# Designing a minibinder for KEOPS complex subunit Pcc1

The target is KEOPS complex subunit Pcc1 from Saliphagus.

Target sequence: MTGHERARATIRTAHEDGETIAAAIAPDNTAEMETTVEGREVQTRIARDSTAGLRSTTDDYVVNLAVAIETVALADGTDESEESNDGTTAADDTQS

Starting binder: GKKLIEIVLEFFKNISEQFAKKFDKKGKEEFKKMMDKREKELIEFAKNYKDSKDFKIIFLQMLIKHKKFLKEFAKKYGVKLNIKKAFAKLFLLN

Computed backbone of the complex, before any changes:
């Protein structure tokens, strides 16, 4: 078998309660995804056979993350218009 | 906040109406049944788990699971739904 090159990304985000964020999105994670939590940092590693697949999976993860962040804010009793910035999302596209 | 469930239910109703237009008669009927089931599940969750310590996690898992069901349903019927865009704007519809 010829060697397989995979596109990879690592996404790190910071949250007040990283364990809740990670637990909420974990059931949607596919076998191509691996999420770990250390304190307030959630790290997700994604590997796909193509850059297009990597982008698709990464975009879906980011939507799930956005939904989780806003839901937690509302559930914690933050009423009205407290504006907060989400953690910064960075994705690396690496082939190996 | 205090209206999280109501916001999400309104969102489900809105996307049900918008996405149903993409299906033929048979697909529309099955889509609406699926959406109605998801809505009922959310209502039952709210009644039974409002004060649970795990409320946030279970509620989010339900939302994300529904997003996954929508993707699978669209694939089954060969239609395109703007699911990612809809969910990214979930809390902007009010």
């Amino acid at each position: 078998m010829t060697g397989h090159e995979r596109a990879r990304a690592t996404i790190r985000t910071a949250h007040e309660d990283g364990e809740t964020i990670a637990a909420a999105i974990a059931p949607d994670n596919t076998a191509e995804m691996e999420t770990t939590v250390e304190g307030r940092e959630v790290q997700t590693r994604i590997a796909r056979d193509s850059t297009a697949g990597l982008r698709s999976t990464t975009d879906d993860y980011v939507v799930n993350l956005a939904v989780a962040i806003e839901t937690v804010a509302l559930a914690d009793g933050t009423d009205e218009s407290e504006e907060s910035n989400d953690g910064t999302t960075a994705a690396d596209d690496t082939q190996s | 906040g205090k209206k999280l469930i109501e916001i999400v239910l309104e969102f489900f109703k809105n996307i049900s109406e918008q996405f149903a237009k993409k299906f033929d008669k048979k697909g529309k009927e099955e889509f609406k049944k699926m959406m109605d089931k998801r809505e009922k599940e959310l209502i039952e969750f709210a009644k039974n788990y409002k004060d649970s310590k795990d409320f946030k996690i279970i509620f989010l898992q339900m939302l994300i699971k529904h997003k996954k069901f929508l993707k699978e349903f669209a694939k089954k019927y060969g239609v395109k739904l703007n699911i990612k865009k809809a969910f990214a704007k979930l809390f902007l519809l009010n």

All structures and outcomes below are computed predictions, and none has been checked by experiment.

## Round 1: Lys84Arg

Q: What happens when arginine replaces Lys84 in the binder's fourth helix?

A: Predicted binding is improved. The lysine rests against the target's Asp60 and Val63. Arginine keeps the Val63 contact, reaches Asp59, forms a salt bridge with Asp60 and hydrogen-bonds to Ser56. Its broad guanidinium group probably suits this polar patch. This variant becomes the baseline.

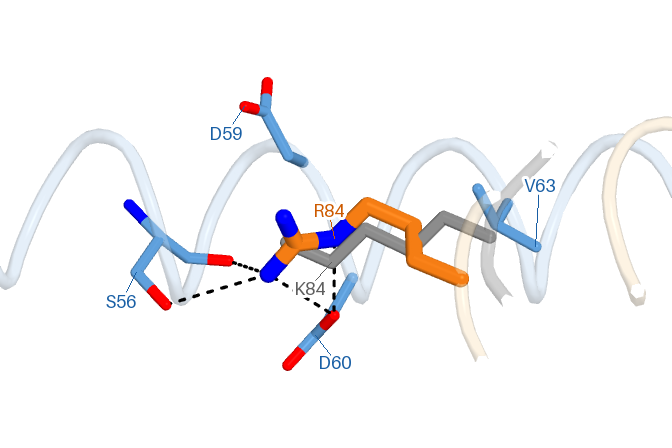
Lys84Arg beside target Ser56, Asp59, Asp60 and Val63, with the old side chain gray, the new one orange and target residues blue. Here and below, any dashes link polar atoms that lie close in one sampled model; some don't hold up in repeat predictions, and the text doesn't count them.

## Round 2: Phe31Leu + Arg38Thr + Glu41Asp + Phe91Arg

Q: How do three substitutions in helix 2 and one in helix 4 fare?

A: Predicted binding is reduced. The helix 2 positions make no lasting target contact before or after. Binder Phe91 covers the target's Val67, Glu70, Thr71 and Leu74, whereas arginine engages only Glu70, through a salt bridge. Lost nonpolar coverage or a disturbed helix 2 could be responsible. The baseline stays.

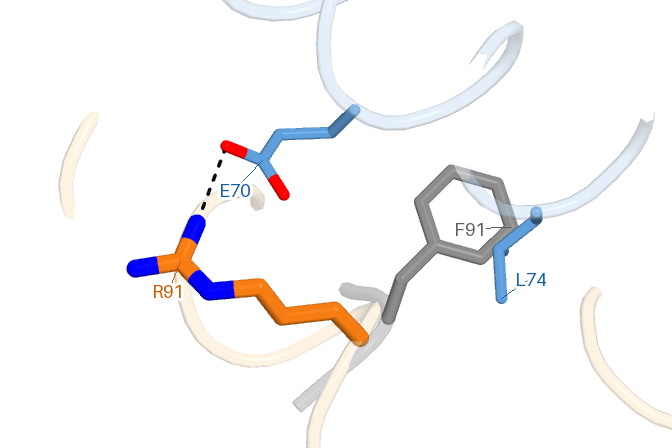
Phe91Arg near target Glu70 and Leu74, with the old binder overlaid on the new pose.

## Round 3: Ile57Thr + Gln61Glu + Lys68Ser + Phe87Trp

Q: What follows from altering three helix 3 residues and enlarging Phe87?

A: The predicted loss is large, with no reliable binding pose. In the baseline, Ile57 lies against target Thr20 and Ala23, and Gln61 hydrogen-bonds to Ala23's backbone. Binder Lys68 only grazes target Asp28, as Phe87 does target Val63 and Val67. Shifting charge toward negative may hurt on this acidic target, but no substitution can be singled out.

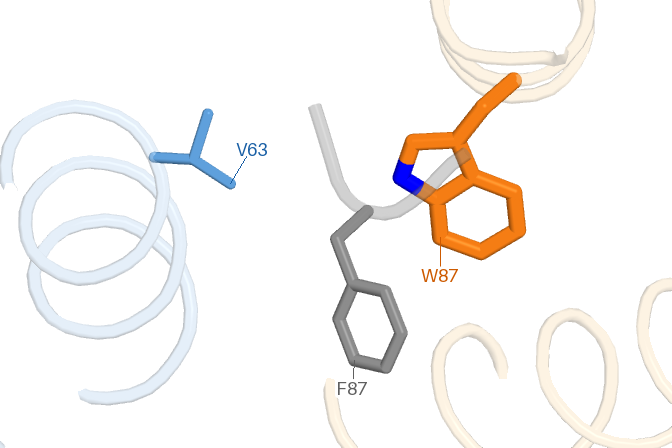
Phe87Trp near target Val63, with the variant overlaid on the earlier pose.

## Round 4: Lys3Arg + Leu4Tyr + Lys68Arg + Phe91Arg

Q: What do three arginines and a tyrosine do together?

A: They bring a predicted gain, and all four enter the baseline. The pose shifts. Binder Arg68 forms salt bridges with target Asp28 and Asp60, where lysine hardly reached Asp28. Arg91 again trades nonpolar packing for a bridge to target Glu70. Tyr4 touches target Leu74 and Ala75 instead of Thr71 and Leu74, while position 3 still lacks steady contact.

The added charge pairs plausibly help, but the credit is shared. Phe91Arg has now appeared in both a loss and a gain, so its own effect is unknown.

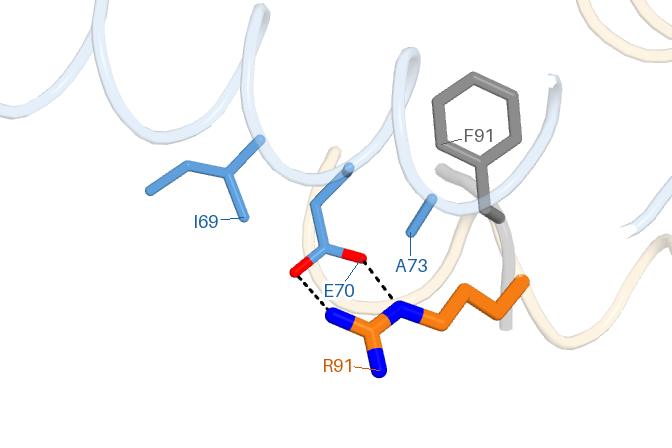
Phe91Arg near target Ile69, Glu70 and Ala73, with the old binder overlaid on the new pose.

## Round 5: Val8Gly

Q: Does removing this helix 1 side chain matter?

A: Predicted binding is essentially unchanged. Binder Val8 only brushes the target's Thr71 and Leu74, and glycine makes no steady contact, so there seems to be little to lose. The baseline keeps valine.

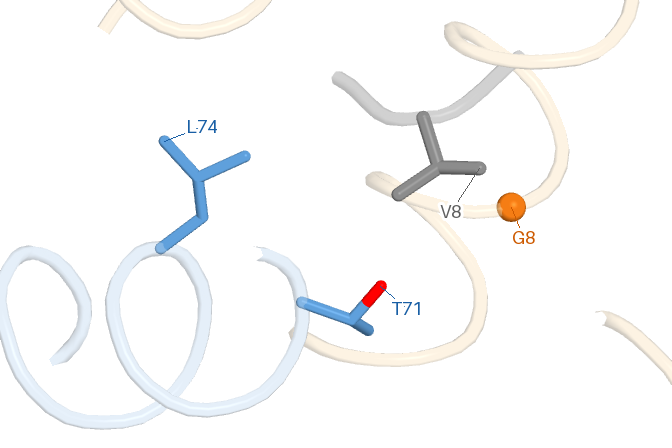
Val8Gly beside target Thr71 and Leu74.

## Round 6: Arg68Met

Q: What if this helix 3 side chain stays long but loses its charge?

A: Predicted binding is sharply reduced, and no dependable pose emerges. Binder Arg68 bridges the target's Asp28 and Asp60, which methionine cannot do. This single substitution suggests that positive charge matters beside the two carboxylates. Arginine stays.

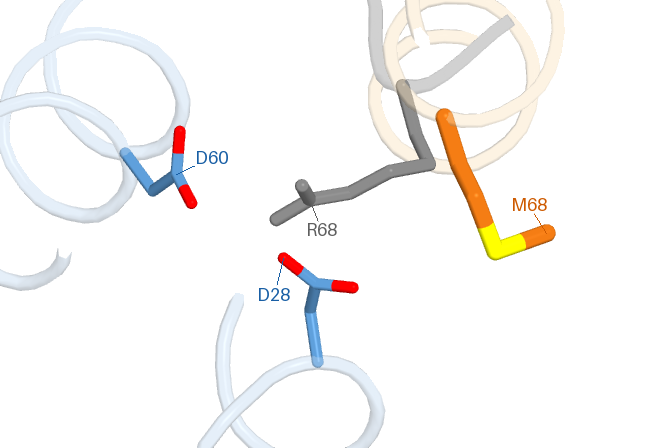
Arg68Met beside target Asp28 and Asp60.

## Round 7: Lys2Ile + Tyr4Ile + Lys56Arg + Leu60Asn

Q: How does the binder respond to two substitutions near its N-terminus and two in helix 3?

A: A large predicted loss follows, leaving the pose uncertain. In the baseline, Lys2 has no steady contact, Tyr4 touches target Leu74 and Ala75, and Lys56 pairs with target Asp76. Binder Leu60 sits against target Ala24, Thr71 and Val72. Polar asparagine in that largely nonpolar spot is a likely culprit, though it is not tested alone.

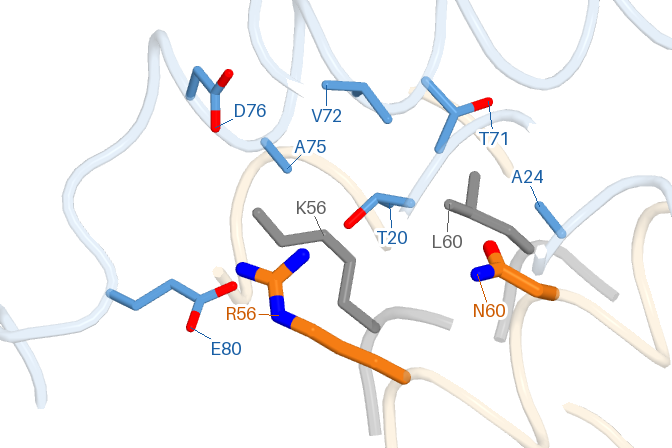
Leu60Asn and Lys56Arg overlaid on the earlier pose, near target Thr20, Ala24, Thr71, Val72, Ala75, Asp76 and Glu80.

## Round 8: Arg84Thr

Q: What does a short, neutral side chain do at binder position 84?

A: Predicted binding is greatly reduced, without a trustworthy pose. In the current baseline, Arg84 simply leans on target Val62, so the loss cannot be assigned to its round 1 salt bridge. Lysine and arginine both support a pose, suggesting that reach, positive charge or both matter. Arginine is retained.

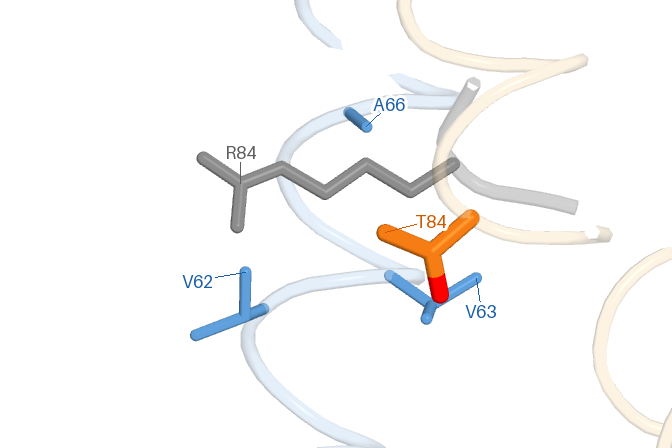
Arg84Thr overlaid on the earlier pose, near target Val62, Val63 and Ala66.

## Round 9: Leu60Phe + Lys71Glu + Phe87Ile + Leu90Phe

Q: What comes of three hydrophobic swaps and a charge reversal?

A: The result is a large predicted loss and no convincing pose. Binder Lys71 pairs with target Asp60, which glutamate would probably repel. Phenylalanines could crowd the sites where binder Leu60 meets target Ala24, Thr71 and Val72, and Leu90 meets target Glu70, Thr71 and Leu74. Replacing Phe87 may also disturb packing on target Val67. These causes cannot be separated, and the baseline holds.

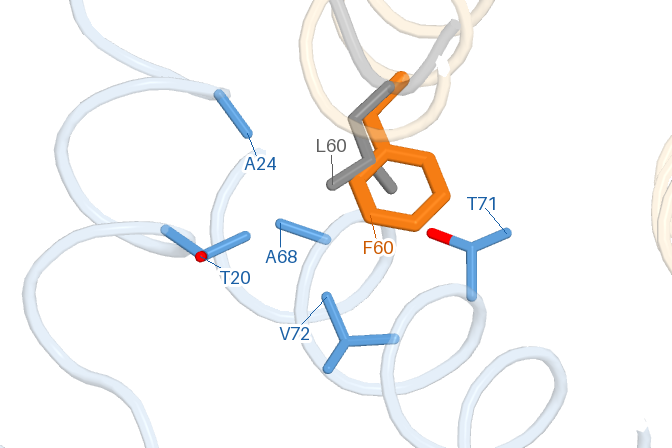
Leu60Phe among target Thr20, Ala24, Ala68, Thr71 and Val72.

## Round 10: Gln61Glu

Q: What happens when this helix 3 amide alone becomes a carboxylate?

A: Predicted binding is strongly reduced, and the pose is unresolved. Binder Gln61 hydrogen-bonds to the backbone of target Ala23 and nestles against Ala24 and Pro27. Glutamate has nearly the same shape but cannot donate a hydrogen bond to a backbone carbonyl, and it adds negative charge. This substitution might have sufficed to cause the loss in round 3. Glutamine stays.

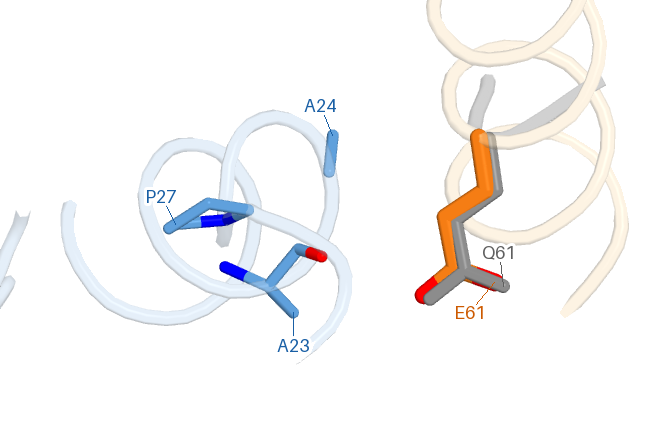
Gln61Glu beside target Ala23, Ala24 and Pro27.

## Round 11: Ala88Trp

Q: How does a bulky ring fare at this helix 4 position?

A: It produces a large predicted loss and is discarded. Both alanine and tryptophan only skim the target's Glu70, so the contacts do not explain the result. The ring might disturb the binder's own packing.

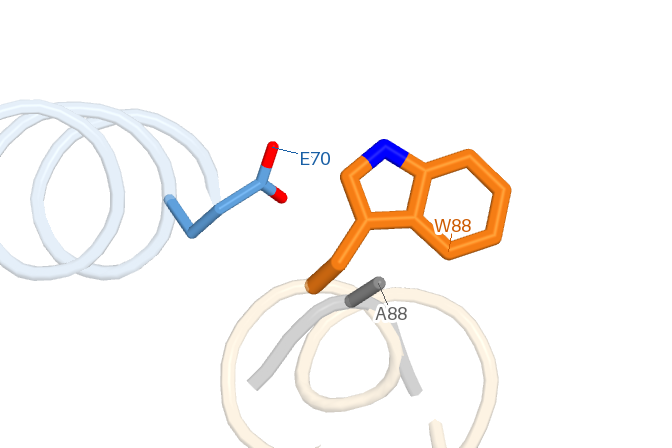
Ala88Trp near target Glu70, with the old binder overlaid on the new pose.

## Round 12: Ile83Phe

Q: What does an aromatic side chain do at position 83 in helix 4?

A: Predicted binding is reduced, even though phenylalanine settles against target Val63, which isoleucine scarcely reaches. Nearby, binder Phe87 gains contact with target Ala66 and Glu70, while Leu90 loses Glu70. The contacts give no clear cause, and isoleucine remains.

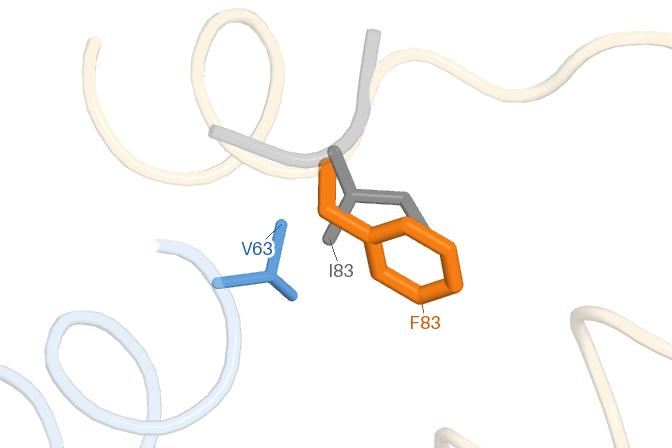
Ile83Phe beside target Val63.

## Round 13: Leu63Thr

Q: What if this helix 3 leucine becomes smaller and more polar?

A: The change gives a predicted loss. Binder Leu63 packs against target Thr71, whereas threonine only grazes target Val67. Binder Lys67 also loses its salt bridge to target Asp28. The shorter side chain probably leaves the interface underfilled, and leucine is kept.

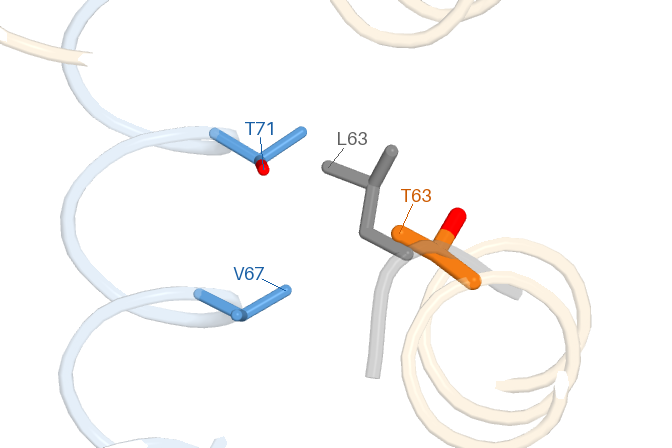
Leu63Thr beside target Val67 and Thr71.

## Round 14: Arg68Pro

Q: How does proline compare with arginine at binder position 68?

A: Predicted binding is heavily reduced, with no credible pose. Like methionine, proline cannot pair with target Asp28 and Asp60, and it may also distort helix 3. Both results point to a need for positive charge here, so the baseline stands.

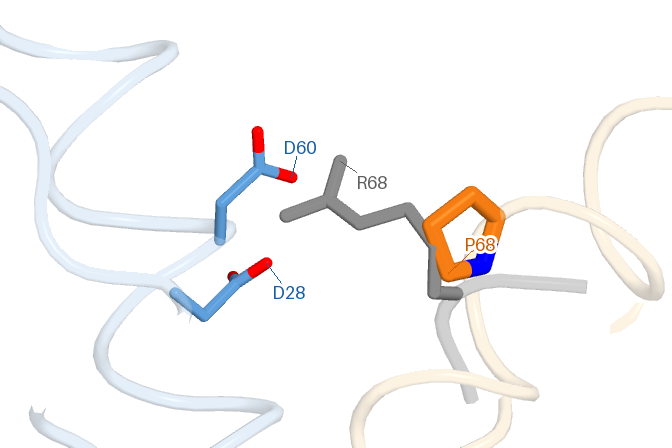
Arg68Pro beside target Asp28 and Asp60.

## Round 15: Ser16Lys

Q: What does lysine do at a helix 1 position away from the interface?

A: Predicted binding is improved, and Lys16 joins the baseline. Neither side chain makes steady target contact, but the pose shifts. Binder Lys2 now touches target Leu74 and forms a backbone hydrogen bond with it, Ile7 reaches target Ala75, and Tyr4 leaves Leu74. The effect seems indirect, perhaps through helix stability or overall charge.

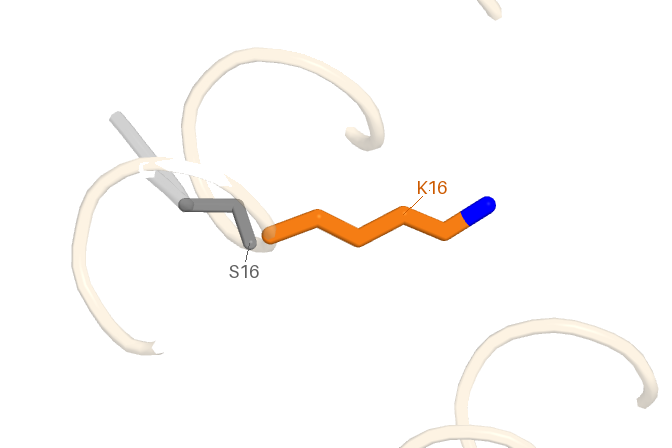
Ser16Lys, with no target residue close enough to draw.

## Round 16: Tyr4Lys + Leu63Gln + Lys67Arg + Phe87Lys

Q: What follows when three packing residues become polar or charged and Lys67 becomes arginine?

A: There is a large predicted loss, and no pose can be trusted. In the baseline, Tyr4 touches target Ala75, Leu63 covers target Val67 and Thr71, and Phe87 covers target Val67 and Glu70. Binder Lys67 pairs with target Asp28 and hydrogen-bonds to Asn64. Losing hydrophobic cover plausibly outweighs the added positive charge, though no substitution is isolated. None is kept.

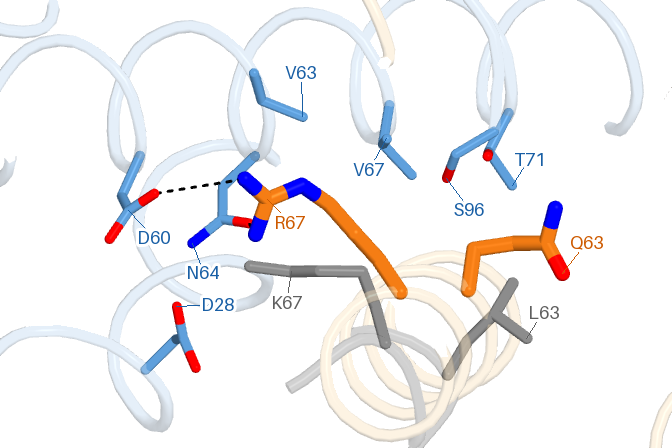
Lys67Arg and Leu63Gln with target Asp28, Asp60, Val63, Asn64, Val67, Thr71 and Ser96.

## The final design

The best design is the round 15 baseline, carrying Lys3Arg + Leu4Tyr + Ser16Lys + Lys68Arg + Lys84Arg + Phe91Arg. Its predicted binding is greatly improved over the start, and its interface is modelled with confidence.

Final binder: GKRYIEIVLEFFKNIKEQFAKKFDKKGKEEFKKMMDKREKELIEFAKNYKDSKDFKIIFLQMLIKHKRFLKEFAKKYGVKLNIRKAFAKLRLLN

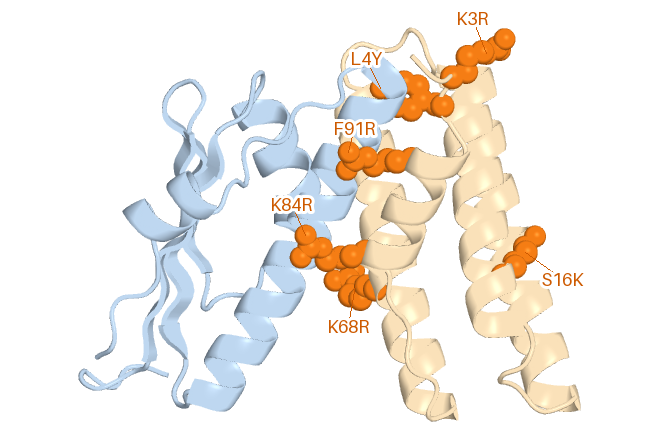
The final complex, with the target pale blue, the binder pale orange and side chains that differ from the start as orange spheres.

## What this target wants

The predictions favor a hydrophobic center. Binder Ile57, Phe59, Leu60, Leu63 and Ile64 cover a surface that includes target Ala23, Ala24, Val67 and Thr71, flanked by binder Ile7, Phe87 and Leu90. Leucine is preferred to threonine at binder position 63, and neutral Gln61 to glutamate beside the backbone of target Ala23.

Around that center, they favor long, positive side chains. Binder Lys67 and Arg68 pair with target Asp28, Lys71 with Asp60, Lys56 with Asp76, and Arg91 with Glu70. Single substitutions support arginine at binder positions 68 and 84, and lysine at position 16 outside the interface.

The predictions argue against removing the charge at 68, shortening 84 to threonine, or putting large rings at 83 or 88. On less direct evidence, they also disfavor polar residues in the center and acidic residues facing the target's carboxylates.